Side-chain swaps in a nanobody against a Roadblock/LC7 domain protein

The target was a Roadblock/LC7 domain-containing protein from Betaproteobacteria, possibly one domain of a longer chain. Its site combined a largely hydrophobic helical surface, a neighbouring strand and the adjoining loops.

Target sequence: MSAAQLVENAKAQGVILALSPDGTITATGEQSVVDGWLPIIRDNKSGILRALQRERRRTKTLAMLGDDPRLRYAVVVDDASTDPVAVAVGIREVATFELEIPLKYYDALVLLELLEQHSAGVGGDA

Starting nanobody (VHH): QLQLVESGGGLVQAGGSLRLSCTASGSTDSMGWFRQGPGKEREFVAYINVRNGRTYYADSVKGRFTISRDNAKNTLYLQMNSLKSEDTAVYYCAAVPAGPVLYFVWGKGTRVTVSS

Numbering runs sequentially along each chain and follows no antibody scheme. All structures were predicted, and every binding outcome was computed from them rather than measured.

In the starting model, binder Phe34, Tyr47, Val96 and Phe104 gathered around Leu109 on the target helix. Binder Tyr47 and Asn49 hydrogen-bonded to Asp107 in the preceding target loop, while binder Pro100 and Leu102 paired with the backbone of target Val77 and Val75. Each trial was made on the best design so far, called the current lead.

1. As a result of isoleucine in place of binder Tyr47, predicted affinity toward the target rose. At this framework position, tyrosine had hydrogen-bonded to target Asp107 and rested against Asp107, Leu109 and Val110. Isoleucine kept only the hydrophobic partners, Leu109 and Val110. Binder Ser30 moved its hydrogen bond from the target's Leu109 backbone to Asp107, binder Tyr56 settled against that same aspartate, and binder Val96 lost touch with target Leu112. A compact aliphatic side chain may have suited this patch while neighbours took over the polar role. This variant became the current lead.

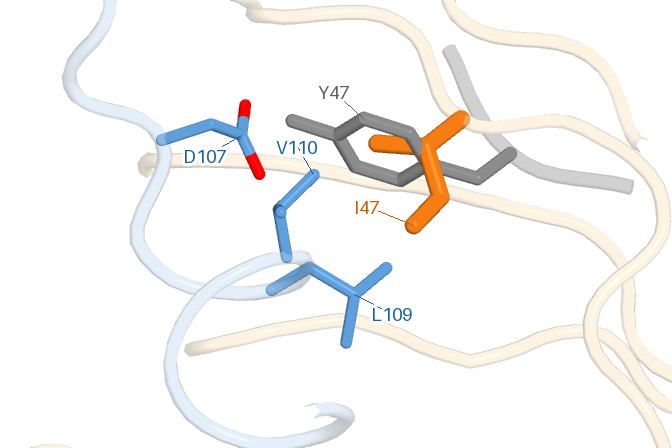
Isoleucine (orange) in place of binder Tyr47 (gray), with target Asp107, Leu109 and Val110 in blue. The close-ups each come from a single predicted structure, whose polar contacts are dashed; a bond that most other predictions lack is treated as absent in the text.

2. Introduced into the binder, phenylalanine in place of Ser30 gave a predicted affinity that was severely compromised. Serine, in the first binding loop, had hydrogen-bonded to target Asp107 and lain against Leu109. The variant could not be placed reliably on the target, so there were no new contacts to read. Loss of the hydroxyl was a plausible cause, perhaps compounded by the bulk of the ring. Ser30 stayed.

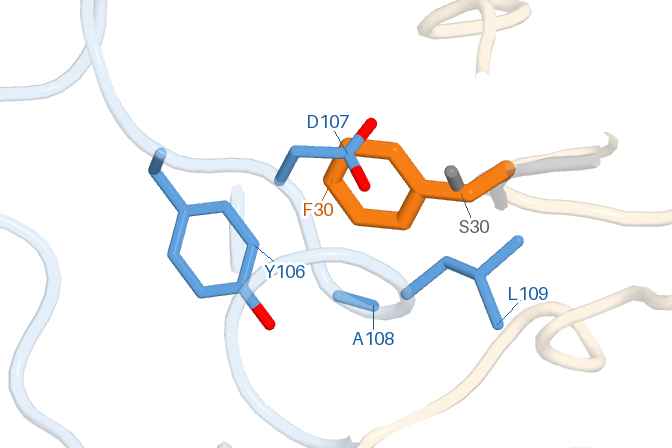
Phenylalanine in place of binder Ser30, overlaid on the earlier design's pose beside target Tyr106, Asp107, Ala108 and Leu109.

3. With arginine in place of binder Ile48, isoleucine in place of Pro100 and isoleucine in place of Leu102, modelled binding suffered. Position 48 only grazed target Asp107 before and after. In the third binding loop, Ile100 kept the backbone bond to target Val77 and added packing against Val77 and Asp78. Ile102 preserved leucine's backbone bond to target Val75 and its contacts with Val75, Val77, Ala108 and Leu112. The only contact lost was between binder Phe34 and target Leu109. The contacts did little to explain the decline, and no single swap could be blamed. All three were dropped.

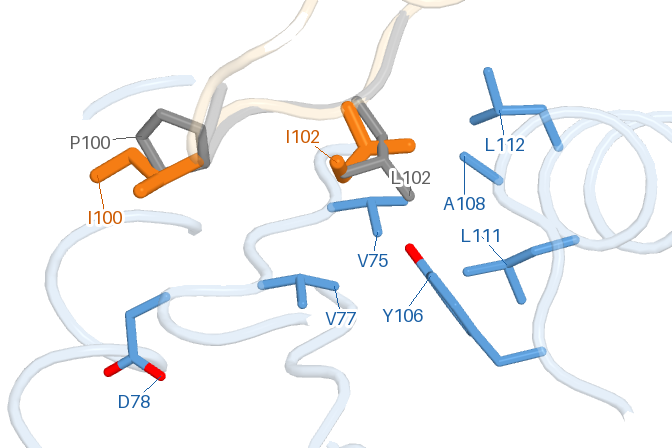
Isoleucines in place of binder Pro100 and Leu102, with target residues including Val75, Val77, Asp78, Ala108 and Leu112.

4. When the binder received arginine in place of Ser30, leucine in place of Val96 and tryptophan in place of Pro100, computed affinity fell sharply. Ser30 had bonded to target Asp107, Val96 had sat against target Ala108 and Leu109, and Pro100 had paired with the backbone of target Val77. No dependable complex emerged. Each swap enlarged an interface residue, so crowding was possible, but their effects could not be separated. The current lead stood.

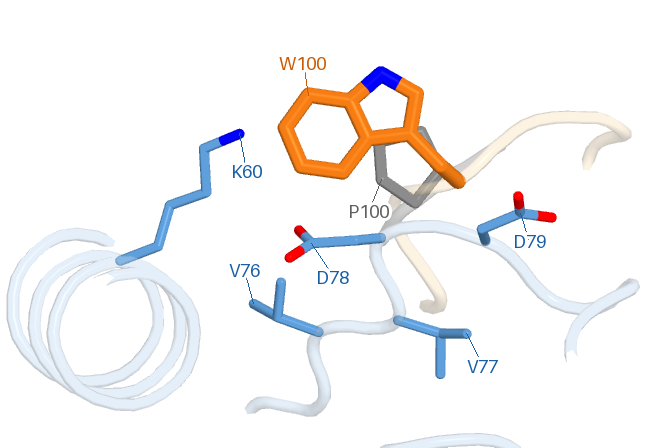
Tryptophan in place of binder Pro100, near target Lys60, Val76, Val77, Asp78 and Asp79.

5. Methionine in place of binder Phe104 made essentially no difference to predicted complex formation. The ring had covered Leu109, Leu112 and Glu116 on the target helix. Methionine kept both leucines and reached Glu113 instead of Glu116, suggesting that hydrophobic coverage mattered more here than aromaticity. With no clear advantage from the swap, Phe104 was retained.

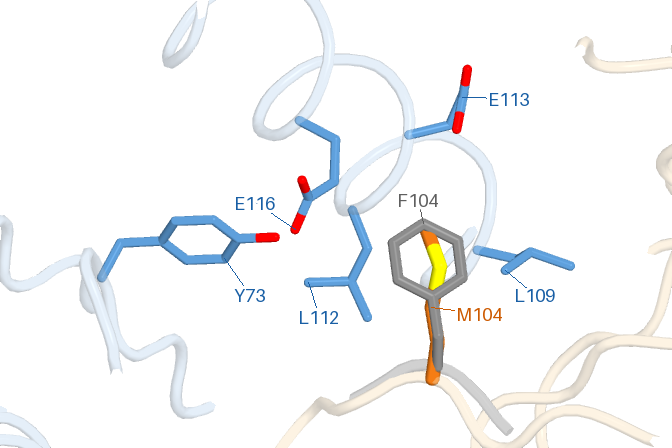
Methionine in place of binder Phe104, with target Tyr73, Leu109, Leu112, Glu113 and Glu116.

6. As a result of phenylalanine in place of binder Tyr103, predicted affinity was neither clearly gained nor lost. Both rings merely brushed target Leu112, so the tyrosine hydroxyl appeared to contribute little to the interface, even though the residues on either side were well engaged. The current lead kept its tyrosine.

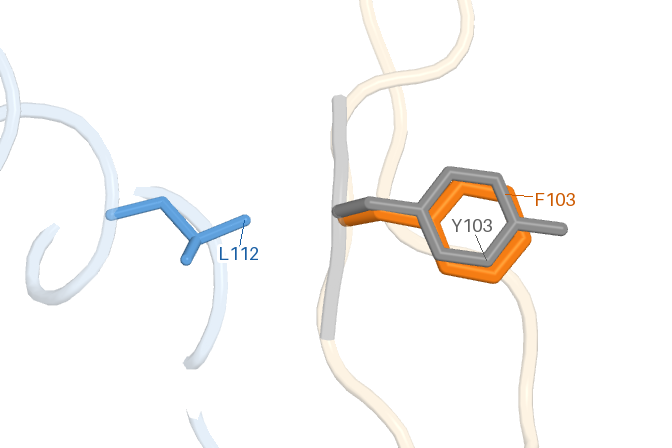
Phenylalanine in place of binder Tyr103, beside target Leu112.

7. Introduced into the binder's second binding loop, leucine in place of Arg51 left the expected affinity roughly conserved. Arginine had made only glancing contact with target Leu103 and Tyr106, and leucine found no consistent partner. In this design there was apparently little to lose by removing the charge, and nothing for a shorter hydrophobic chain to gain. Arg51 remained.

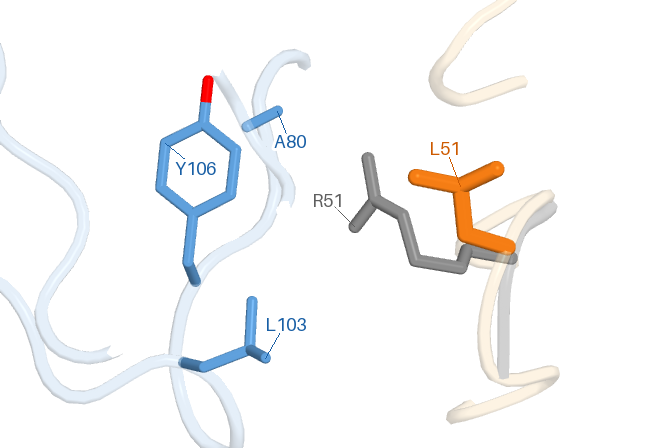
Leucine in place of binder Arg51, with target Ala80, Leu103 and Tyr106.

8. With threonine in place of binder Ser30, leucine in place of Ile48 and tyrosine in place of Arg54, modelled binding improved. Threonine kept the hydrogen bond to target Asp107 and, carrying an extra methyl group, extended the packing from Leu109 to Asp107 and Ala108. Tyr54 lay against target Tyr105, where arginine had only skimmed Lys104 and Tyr105. Leu48 gave up isoleucine's faint touch on target Asp107 and made no lasting contact. Elsewhere, binder Asn52 gained a hydrogen bond to the backbone of target Lys104, binder Val96 recovered target Leu112, and binder Tyr56 left target Asp107. A closer fit around the target loop was a reasonable explanation, though this trial alone could not divide the credit. All three swaps were carried into the current lead.

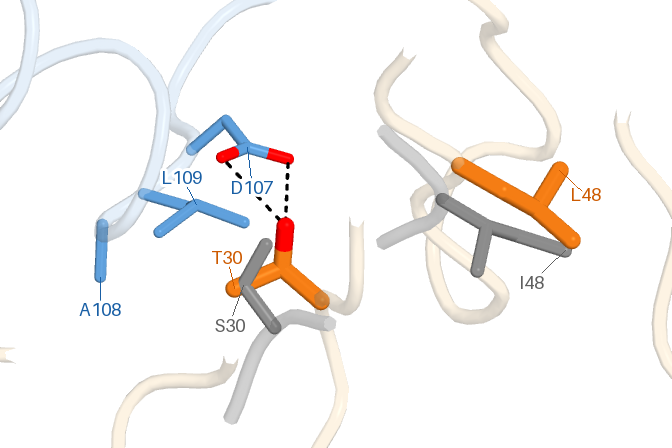
Threonine in place of binder Ser30 and leucine in place of Ile48, with target Asp107, Ala108 and Leu109.

9. When glutamate went in place of binder Met31, tryptophan in place of Arg51 and isoleucine in place of Pro100, predicted affinity dropped steeply. Met31 had scarcely reached target Leu109, and Pro100 had held its backbone bond to target Val77. Arg51, in the current lead, had hydrogen-bonded to the backbone of target Leu103 and Tyr106, so its earlier tolerance of a swap might no longer have applied. The variant had no trustworthy binding arrangement. Losing those arginine bonds, putting a charge at a hydrophobic position or removing the proline could each have contributed. None of the swaps was kept.

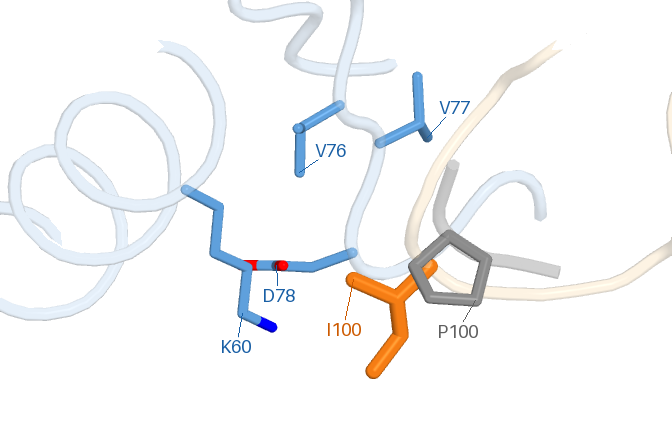
Isoleucine in place of binder Pro100, near target Lys60, Val76, Val77 and Asp78.

10. For isoleucine in place of binder Thr30, the predicted consequence for complex formation was a large loss. Threonine had hydrogen-bonded to target Asp107 while nestling against Asp107, Ala108 and Leu109, and with isoleucine the binder's placement became uncertain. Both residues branch at the beta carbon, but isoleucine is larger and has no hydroxyl, so branching alone seemed insufficient. Thr30 stayed.

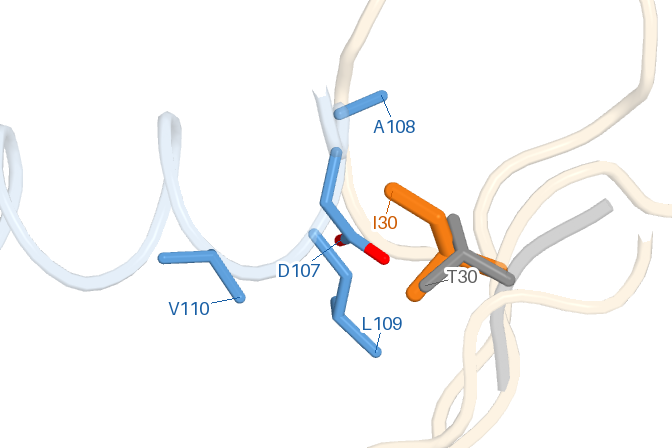
Isoleucine in place of binder Thr30, superimposed on the earlier design's pose with target Asp107, Ala108, Leu109 and Val110.

11. As a result of arginine in place of binder Tyr54, much of the predicted affinity was lost. The packing against target Tyr105 gave way to marginal contacts with Leu103 and Lys104. Binder Thr30 also stopped packing against target Asp107, and binder Arg51 lost its bond to the backbone of target Leu103. This reversal isolated one swap from trial 8 and suggested that the ring both engaged Tyr105 and steadied nearby contacts. Earlier leads had managed with arginine, so the size of the loss may have depended on the accompanying swaps. Tyr54 was retained.

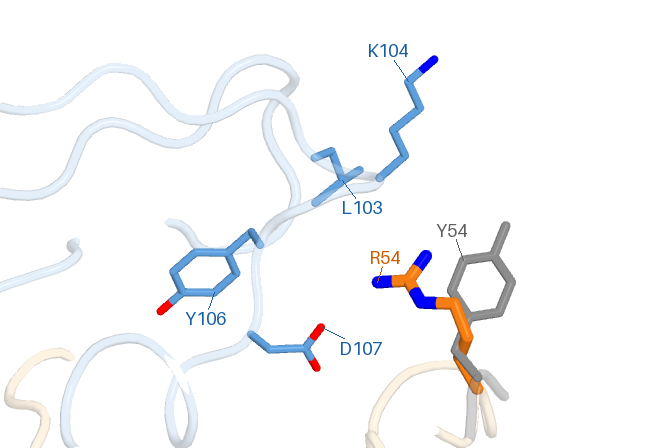
Arginine in place of binder Tyr54, with the old binder laid onto the new pose near target Leu103, Lys104, Tyr106 and Asp107.

12. Introduced into the binder, alanine in place of Thr30 gave a far weaker computed affinity. Alanine's side chain could not reproduce the hydrogen bond to target Asp107 and offered less surface to Ala108 and Leu109, and no convincing bound arrangement was found. Since a small residue failed as the large ones had, bulk could not be the whole explanation at this position. The missing hydroxyl was the likelier common cause. The swap was discarded.

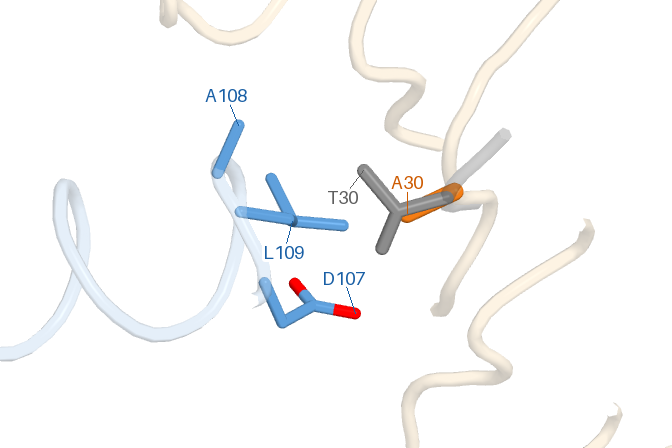
Alanine in place of binder Thr30, overlaid on the earlier design's pose beside target Asp107, Ala108 and Leu109.

13. With methionine in place of binder Leu102, modelled binding suffered badly. Leucine had bridged the target's strand and helix, bonding to the Val75 backbone and fitting among Val75, Val77, Ala108 and Leu112. The variant's position on the target was too uncertain to assign contacts. Isoleucine had preserved these contacts in trial 3, albeit in a poorer design, so this spot may have preferred a compact, branched side chain to a long, flexible one. Leu102 remained.

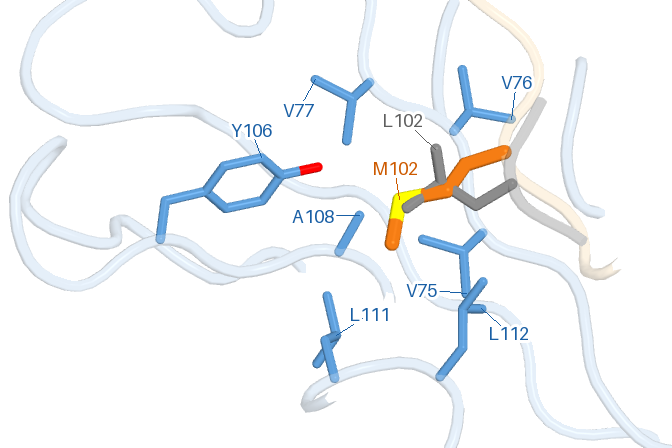
Methionine in place of binder Leu102, among target residues including Val75, Val77, Ala108, Leu111 and Leu112.

14. When the binder took valine in place of Thr30, threonine in place of Arg51 and asparagine in place of Pro100, expected affinity fell a long way. The old residues had hydrogen-bonded, respectively, to the target's Asp107, its Leu103 and Tyr106 backbone, and its Val77 backbone. No reliable complex was obtained for comparison. Valine resembles threonine in shape but lacks the hydroxyl, which fitted the pattern at position 30, though either of the other swaps could also have been responsible. The current lead was unchanged.

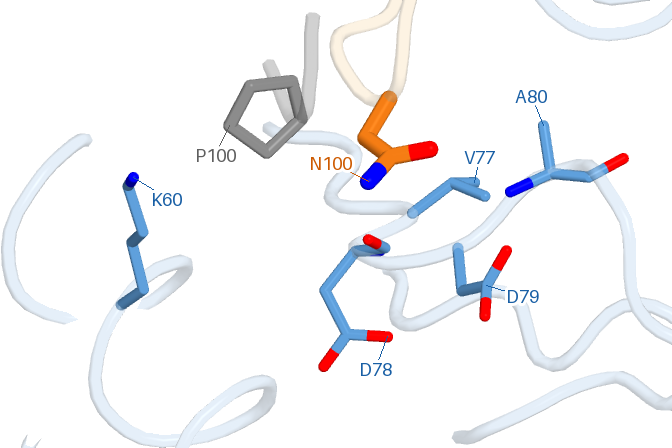
Asparagine in place of binder Pro100, superimposed on the earlier design's pose near target Lys60, Val77, Asp78, Asp79 and Ala80.

15. Threonine in place of binder Pro100 brought a large loss in predicted complex formation. Proline's contact had been a backbone bond to target Val77, which threonine could in principle also make, yet the variant found no well-defined seat on the target. Proline's ring may have helped shape the loop for that pairing. Isoleucine had kept the bond in trial 3, however, so proline was not strictly required, and the contacts left the severity unexplained. Pro100 was kept.

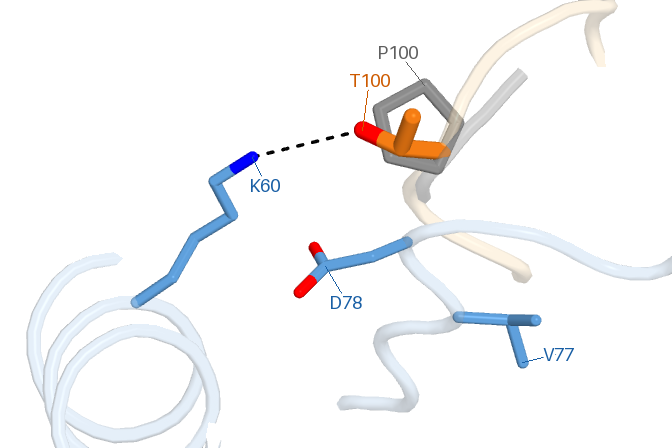
Threonine in place of binder Pro100, with target Lys60, Val77 and Asp78.

The best design overall came from trial 8. It carried threonine in place of Ser30, isoleucine in place of Tyr47, leucine in place of Ile48 and tyrosine in place of Arg54. Its predicted binding was far better than the starting nanobody's, and its interface was modelled with confidence.

Final sequence: QLQLVESGGGLVQAGGSLRLSCTASGSTDTMGWFRQGPGKEREFVAILNVRNGYTYYADSVKGRFTISRDNAKNTLYLQMNSLKSEDTAVYYCAAVPAGPVLYFVWGKGTRVTVSS

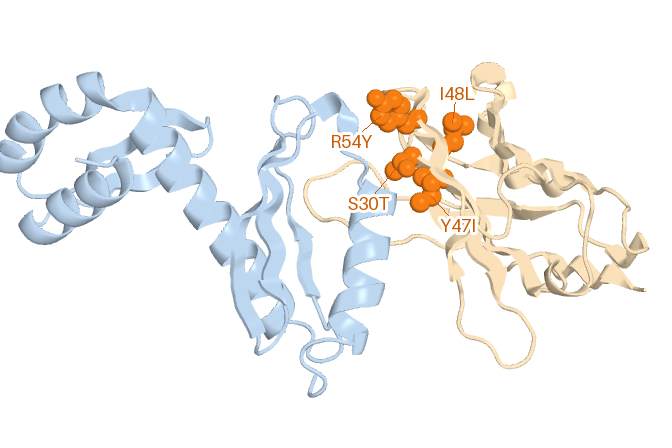
The whole final complex, with the target in pale blue, the binder in pale orange and the side chains that differ from the start as orange spheres.

Around the target's Asp107 loop, the predictions favored a small hydroxyl-bearing side chain at binder position 30, hydrogen-bonded to the aspartate alongside binder Asn49. They also favored tyrosine at binder position 54 against target Tyr105, with binder Arg51 and Asn52 bonding to the nearby target backbone.

On the target's helix and strand, they favored hydrophobic cover and backbone pairing. Binder Ile47 covered target Leu109 and Val110, with binder Phe34, Val96 and Phe104 also surrounding Leu109, and methionine served about equally at position 104. Binder Pro100 and Leu102 paired with target Val77 and Val75, the leucine side chain reaching across to the helix.

The swaps the predictions most clearly discouraged were removing the hydroxyl at binder position 30, restoring arginine at 54 in the final design, and placing threonine at 100 or methionine at 102.